The starting design is an antibody Fv modelled against UDP-glucose 4-epimerase from Burkholderiaceae, or possibly one domain of it. All structures and outcomes here are computed, and none is confirmed by experiment.

Target: MAISANAQQGTWSVSVHTEETQEGGFRATIQVKHVSPEGDFERTFQQSQVFAVEREAVLEGLREGMTWISLKTTRTIGV

Starting design: VH: QVQLQQSGAELMKPGASVKISCKATGYTSTNYYIEWVKQRPGHGLEWIGEILLPLGSNHYNEKFKGKATFTADKSSNTAYMQLSSLTSEDSAVYYCARTALEEDLYIDYWGQGTSVTVSS VL: DIKMTQSPSSMYASLGERVTITCKASQDIGGYLNWFQQKPGKSPKTLIYRASNLKDGVPSRFSGSGSGQDYSLTISSLEYEDMGIYYCLQGSKQPLTFGSGTKLEIK

Folding the sequences together gives this model.
Amino acid sequence: MAISANAQQGTWSVSVHTEETQEGGFRATIQVKHVSPEGDFERTFQQSQVFAVEREAVLEGLREGMTWISLKTTRTIGV
Amino acid sequence: QVQLQQSGAELMKPGASVKISCKATGYTSTNYYIEWVKQRPGHGLEWIGEILLPLGSNHYNEKFKGKATFTADKSSNTAYMQLSSLTSEDSAVYYCARTALEEDLYIDYWGQGTSVTVSS
Amino acid sequence: DIKMTQSPSSMYASLGERVTITCKASQDIGGYLNWFQQKPGKSPKTLIYRASNLKDGVPSRFSGSGSGQDYSLTISSLEYEDMGIYYCLQGSKQPLTFGSGTKLEIK
């Protein structure tokens, strides 16, 4: 059974869609999107980890997408 | 500062598999993509896909699904691409390249390339 | 997939000439457009990122412009070391796609 979840942070959004693997576990595909006057941007990536519980794949997928957005929007001074 | 060092040239037989390594040295972001790119004469540059380190999340160009497989060893800052079931179509120079997540999402460093030749 | 149409495929120019290479995307790519130079036997080298930003260490005679679907790379005064093949790359959406390249030769 596929589950979808969405989250928003400002003009960025995260969408997560799960799939059941052949081994009976679950893996999420995460999409991050940014819509701006300058144009649209998106990236999709698949989790490397397989989860036994579908809800955990979804929650981790949301966390991964939100972390991605945070890192993209954060700048740090390197040393 | 950042360098991407690829494994050496490979001469392979049809049907074999090859694994190309790409080791990052110097200052690197904690999160970055390793992009994999194929270059053949007459075919320009083709994006094979990418792997996001350290998590290992990935995306393959549909054209290369089933052909290429990405893995990584976080402890050694090394990414790998395996090419399976080699044919003459796979003879090319393969590049790894880096895209830092904290930047404007552009390739900022390229490896030196790995030549793969599939003999008949 | 976003198609990148790069023009011209090859060109000859004289030292000191102004050279312009173009890339047109099949859809709006939001300025996520990069330019690379590749010299014979070498790996590509990033020149311009995000359409118009000059990468550190790249000579100031290189510049990029454009938005939406239409982008250009300009060399203000051609030098001998600028010979090679130039590629654009869109990074707006996967799969990332390159232009077909422009071979630049000095006559």

Numbering is sequential along each chain. HC and LC mark the antibody's heavy and light chains, and unprefixed residues are the target's.

LC CDR3 and HC CDR2 lie along a target strand, hydrogen bonding to the backbone of E42, T44 and Q46, while HC E50 forms a salt bridge with R43. HC CDR3 rests on a helix bearing W68, L71 and K72. Each candidate is built on the best design so far and compared with it.

The first candidate combines HC H59Q with LC G91N/Q94T. HC H59 and LC Q94 hydrogen bond to the T44 backbone, and the LC G91 backbone to R43. The variant shows a loss in predicted affinity. LC T94 keeps its bond, but HC Q59 only packs against the strand and LC N91 merely grazes R43, so lost hydrogen bonds are a likely cause.

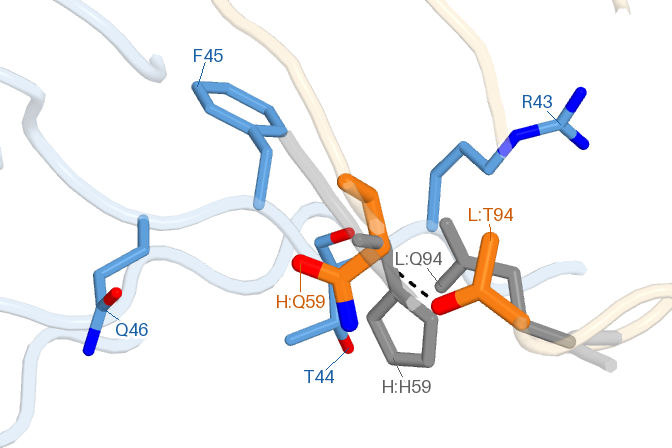
LC Q94T and HC H59Q beside R43, T44 and F45, with old side chains gray, new ones orange and target residues blue. Only one of the repeated predictions is pictured each time, with dashes for its possible hydrogen bonds; the description keeps to bonds found in a majority of the models.

HC L52I/L101P with LC K93L changes a leucine grazing W68, another packed against W68 and L71, and a lysine lying on E42. Predicted affinity trails the starting design by far. No reliable pose emerges, so contacts cannot explain the result, though proline may distort HC CDR3.

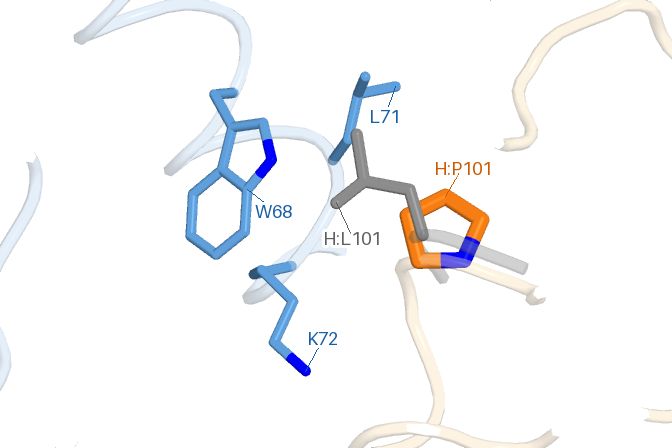
HC L101P beside W68, L71 and K72.

HC S57 touches F45 and hydrogen bonds to E64, while LC L96 just reaches R43. Introducing HC S57I with LC L96I lowers predicted affinity. HC I57 packs against F45, Q46 and E64 but cannot hydrogen bond to the carboxylate, and LC I96 loses touch with R43. Either could contribute.

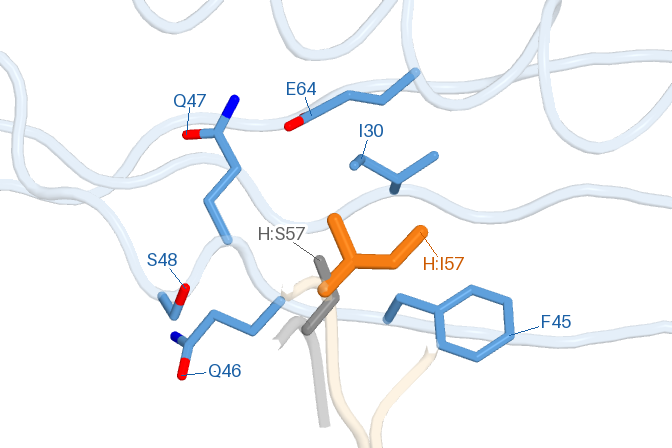
HC S57I beside F45, Q46 and E64.

LC G31R/K93N replaces a glycine with no stable contact and the lysine on E42. The prediction is a loss in affinity. LC R31 brushes E38 and LC N93 hydrogen bonds to E42, reasonable contacts that leave the loss unexplained.

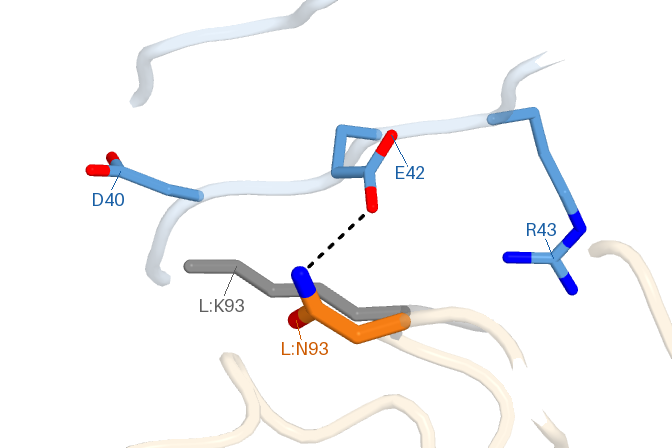
LC K93N beside D40, E42 and R43.

LC G91K/K93A/L96M alters two neighbours of R43 and the contact with E42. Expected affinity falls far below that of the starting design. The complex cannot be placed reliably, but a lysine near R43 plausibly brings repulsion and crowding.

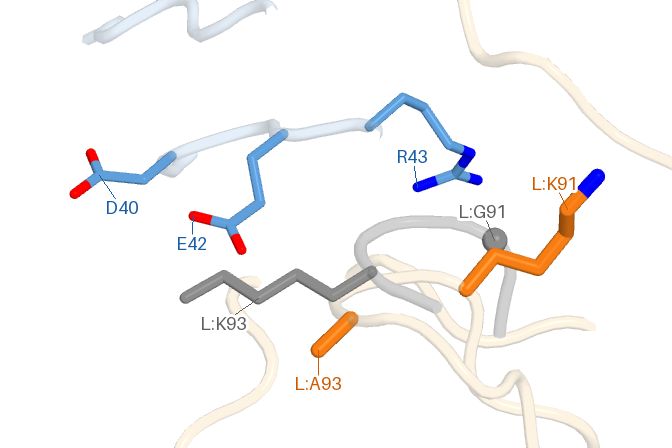
LC G91K/K93A beside D40, E42 and R43.

HC Y27R/H59T with LC L96E changes a tyrosine without stable contact, the histidine bonded to T44 and the leucine near R43. These mutations sharply lower predicted affinity. Without a dependable pose, the cause remains open.

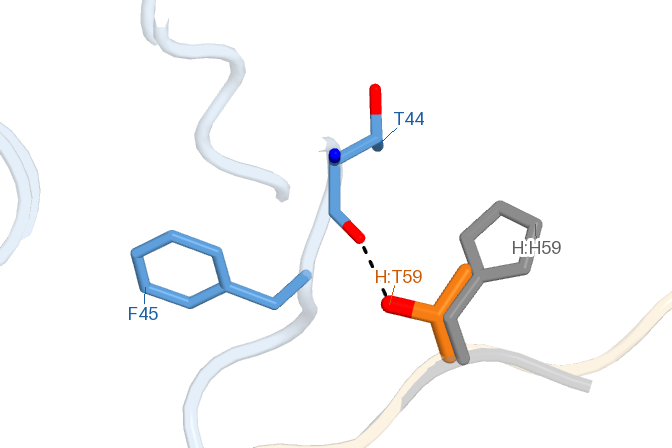
HC H59T beside T44 and F45.

HC N58F with LC L96D replaces an asparagine paired backbone to backbone with Q46, and again the leucine near R43. This candidate shows a gain in predicted affinity, and both mutations carry forward. HC F58 keeps the pairing and adds packing against Q46, while LC D96 forms a salt bridge with R43. Together these probably outweigh the hydrogen bonds lost from HC S57 to E64 and LC S92 to R43. The earlier candidate with LC L96E shows that an acid here is no guarantee: its length or the accompanying mutations may matter.

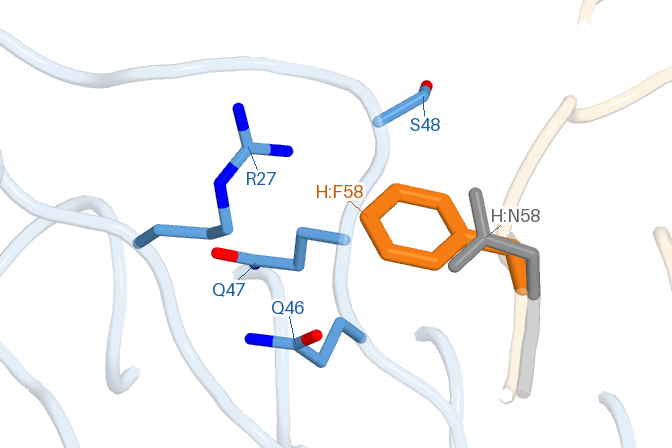
HC N58F beside R27, Q46 and S48.

Next is HC E103G with LC I29S/G31K. The glutamate grazes K72, and neither LC residue has a stable target contact. Predicted affinity exceeds that of the best design so far, and all three are kept. The HC G103 backbone now hydrogen bonds to K72 and LC K31 lightly touches E38, though LC S92 loses its bond to D40. A smaller residue may let HC CDR3 settle against the helix, but no mutation is tested alone.

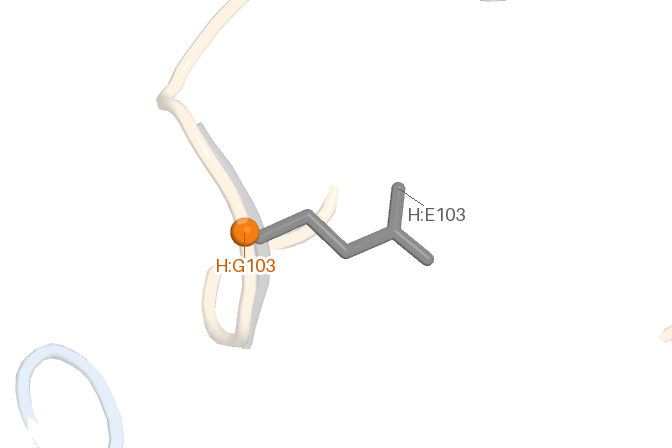
HC E103G, with no target residue close enough to be drawn.

HC S57A/L101R changes the serine on F45 and the leucine on W68 and L71. Introducing the pair greatly lowers predicted affinity. Alanine still touches F45, but arginine leaves the hydrophobic patch and only skims R75, and the HC G103 bond to K72 disappears. Poorer contact with the helix is the likely cost.

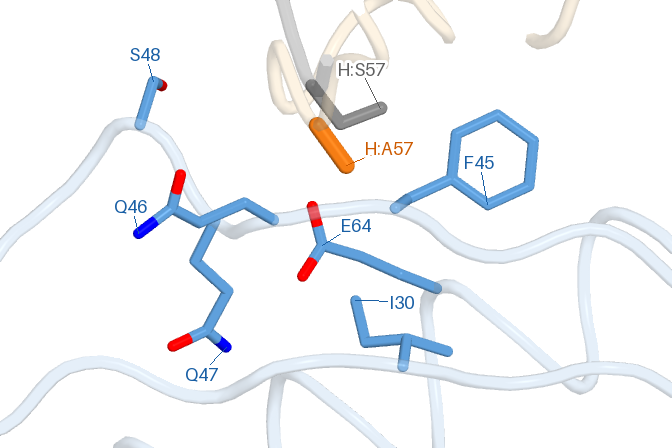
HC S57A beside F45, Q46 and E64.

HC Y33I/L101Y with LC Q94N replaces a tyrosine hydrogen bonded to W68, the same leucine, and the glutamine on R43 and T44. A large loss in affinity is predicted. HC Y101 retains the helix packing and LC N94 the T44 bond, whereas HC I33 hardly reaches W68. The missing tyrosine hydrogen bond is therefore a plausible cause.

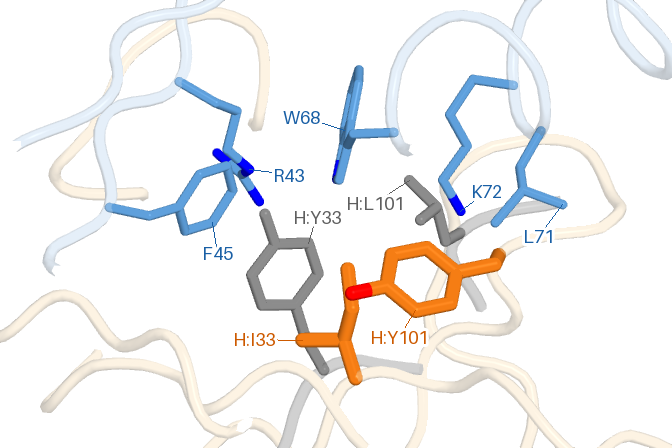
HC Y33I/L101Y beside W68, L71 and K72.

HC E50R/G56N with LC Y32M changes a salt bridge partner of R43, a glycine near S48 and a tyrosine against F41. Computed affinity trails the best design so far by a wide margin. HC N56 gains a backbone bond to S48, but HC R50 puts positive charge beside R43 and methionine scarcely meets F41. Repulsion and lost aromatic packing probably both count.

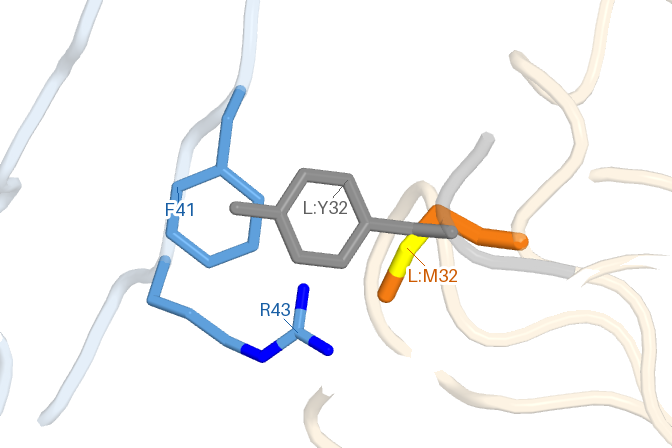
LC Y32M beside F41 and R43.

HC L52A/L101S with LC G30W shortens both leucines near W68 and enlarges a glycine grazing E38 and G39. These mutations lower predicted affinity steeply. Tryptophan spreads over E38, G39 and D40, but neither shortened residue reaches W68. Extra packing at the edge apparently cannot replace hydrophobic contact with the helix.

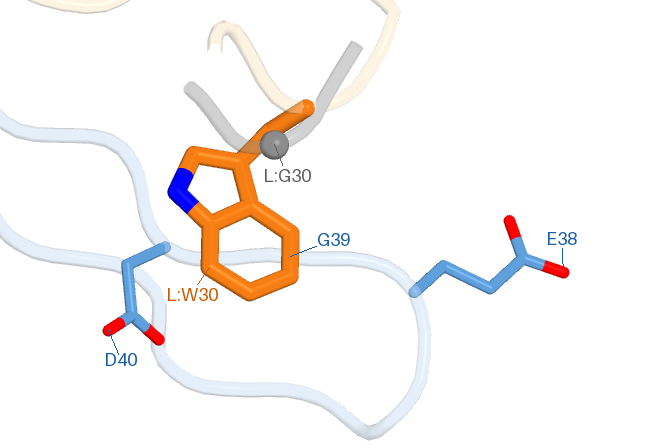
LC G30W beside E38, G39 and D40.

HC Y33I/S57T with LC G91E alters contacts with W68, F45 and R43, respectively. The variant shows a large loss in modelled affinity. LC E91 keeps the backbone bond to R43 and threonine adds contact with Q46, but the W68 hydrogen bond is again missing, as is the HC L55 backbone bond to S48. This adds to the suspicion that HC Y33 matters.

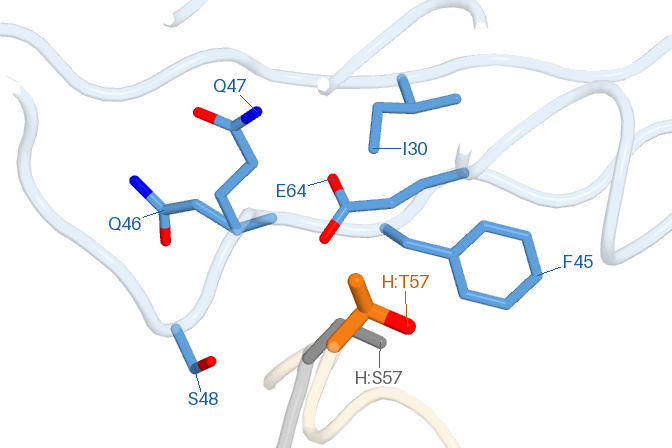
HC S57T beside F45, Q46 and S48.

HC E35A/S57R with LC Y32I replaces a glutamate just reaching R43 and two residues packed against F45 and F41. Predicted affinity lies far below that of the best design so far. HC R57 forms a salt bridge with E64, and LC I32 still touches F41. However, HC L55, HC F58 and HC L105 lose interactions with S48, Q46 and W68, and LC D28 nears the like-charged D40, suggesting a disturbed overall fit.

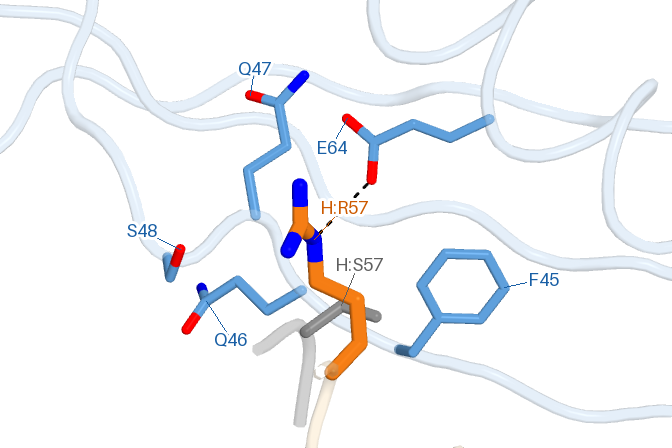
HC S57R beside F45, S48 and E64.

HC N31K/Y32F changes an asparagine resting on L71 and a tyrosine without stable contact. Introducing them leaves predicted affinity about the same, and they are not kept. Lysine only brushes T67 and L71, perhaps offset by hydrogen bonds gained elsewhere to E64 and K72.

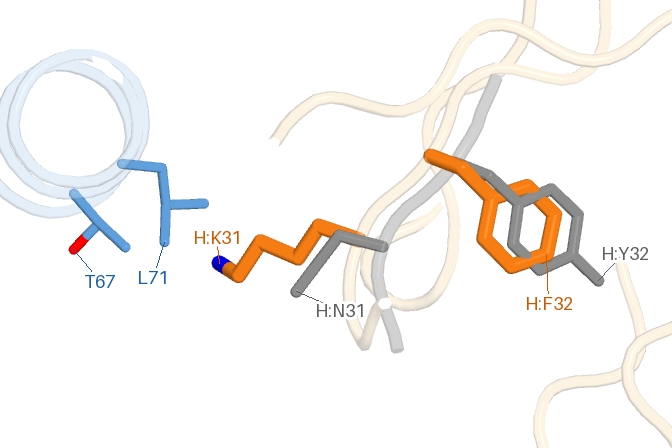
HC N31K/Y32F beside T67 and L71.

LC D28G/Y32W replaces an aspartate skimming E38 and G39 and the tyrosine on F41. Essentially no change in affinity is predicted, so the best design so far stands. Glycine makes no stable contact, while tryptophan still packs against F41, suggesting that another aromatic ring can serve here.

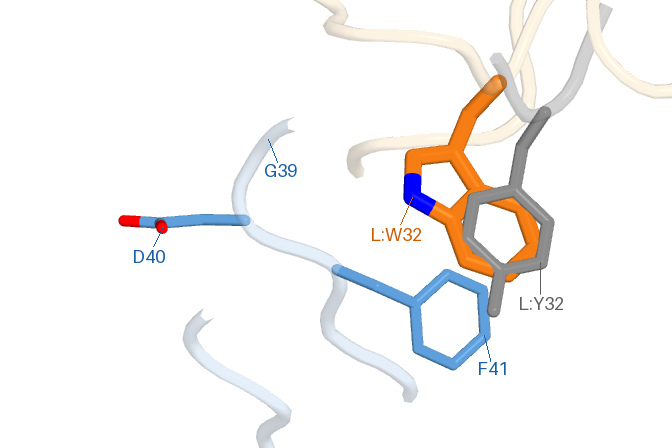
LC Y32W beside G39, D40 and F41.

HC S57V with LC D28P/S92G changes the serine on F45, that same aspartate, and a serine paired with the E42 backbone. Expected affinity trails that of the best design so far. Glycine preserves the pairing, proline grazes E38 and valine touches F45 and Q46. As in the threonine candidate, HC L55 loses its bond to S48, which may explain the drop.

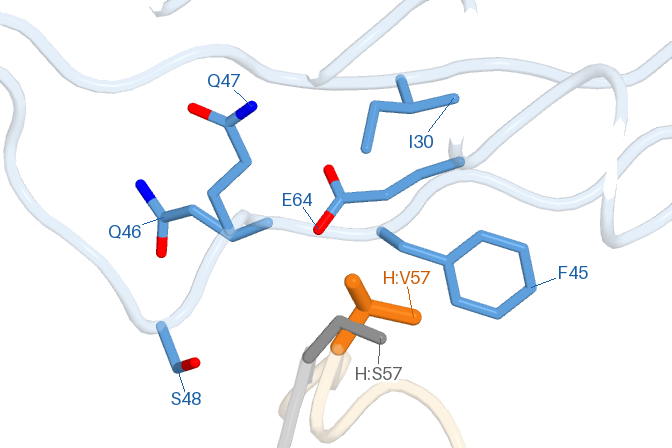
HC S57V beside F45, Q46 and S48.

HC S57N/G103A revisits the serine on F45 and the glycine bonded to K72. The pair keeps predicted affinity about level and is not adopted. Alanine retains the backbone bond, so glycine is not essential for it. Asparagine hydrogen bonds to E64 and the S48 backbone, a benefit possibly cancelled by the cost of shedding water.

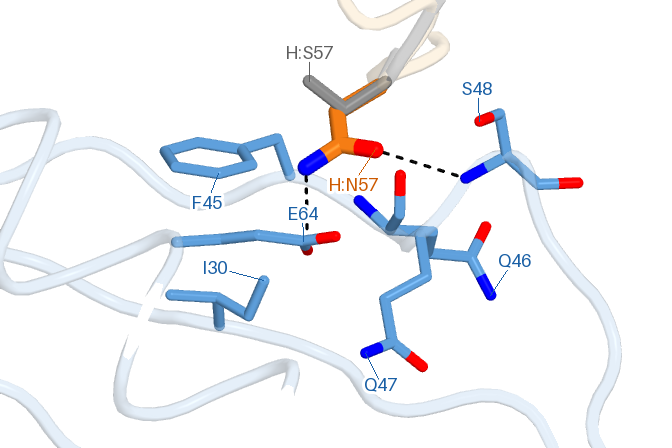
HC S57N beside F45, S48 and E64.

The best design overall carries HC N58F/E103G and LC I29S/G31K/L96D. Its predicted affinity is far above the starting design's, and its interface is modelled with confidence.

Final design: VH: QVQLQQSGAELMKPGASVKISCKATGYTSTNYYIEWVKQRPGHGLEWIGEILLPLGSFHYNEKFKGKATFTADKSSNTAYMQLSSLTSEDSAVYYCARTALEGDLYIDYWGQGTSVTVSS VL: DIKMTQSPSSMYASLGERVTITCKASQDSGKYLNWFQQKPGKSPKTLIYRASNLKDGVPSRFSGSGSGQDYSLTISSLEYEDMGIYYCLQGSKQPDTFGSGTKLEIK

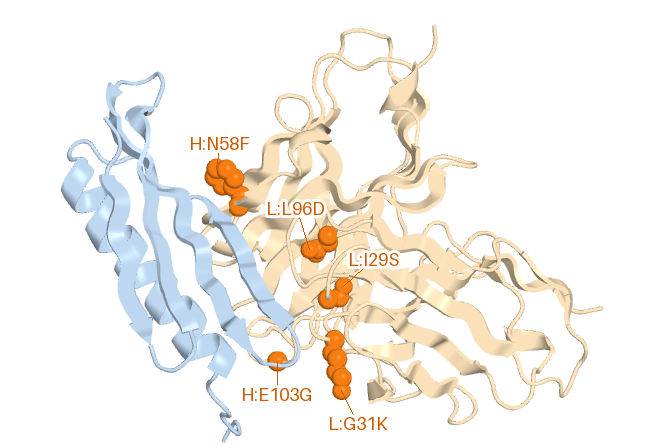
The whole final complex, with the target pale blue, the binder pale orange and side chains that differ from the start as orange spheres.

Along the target's strand, the predictions favor acidic partners for R43 at HC E50 and LC D96, an aromatic ring at HC 58 against Q46 and R27, and another at LC 32 against F41. They also favor keeping glycine at LC 91 and the hydrogen bonds from HC H59 and LC Q94 to the T44 backbone. At the helix, they favor HC Y33 bonded to W68, leucines at HC 101 and HC 105, and a small residue at HC 103 whose backbone can reach K72. HC 57 appears best kept compact and polar, as serine or asparagine.

Because mutations come in groups, these preferences are inferences. The predictions argue against positive charge beside R43, against replacing HC L101 or HC Y33, and against new contacts that come at the expense of helix packing or the HC L55 backbone bond to S48.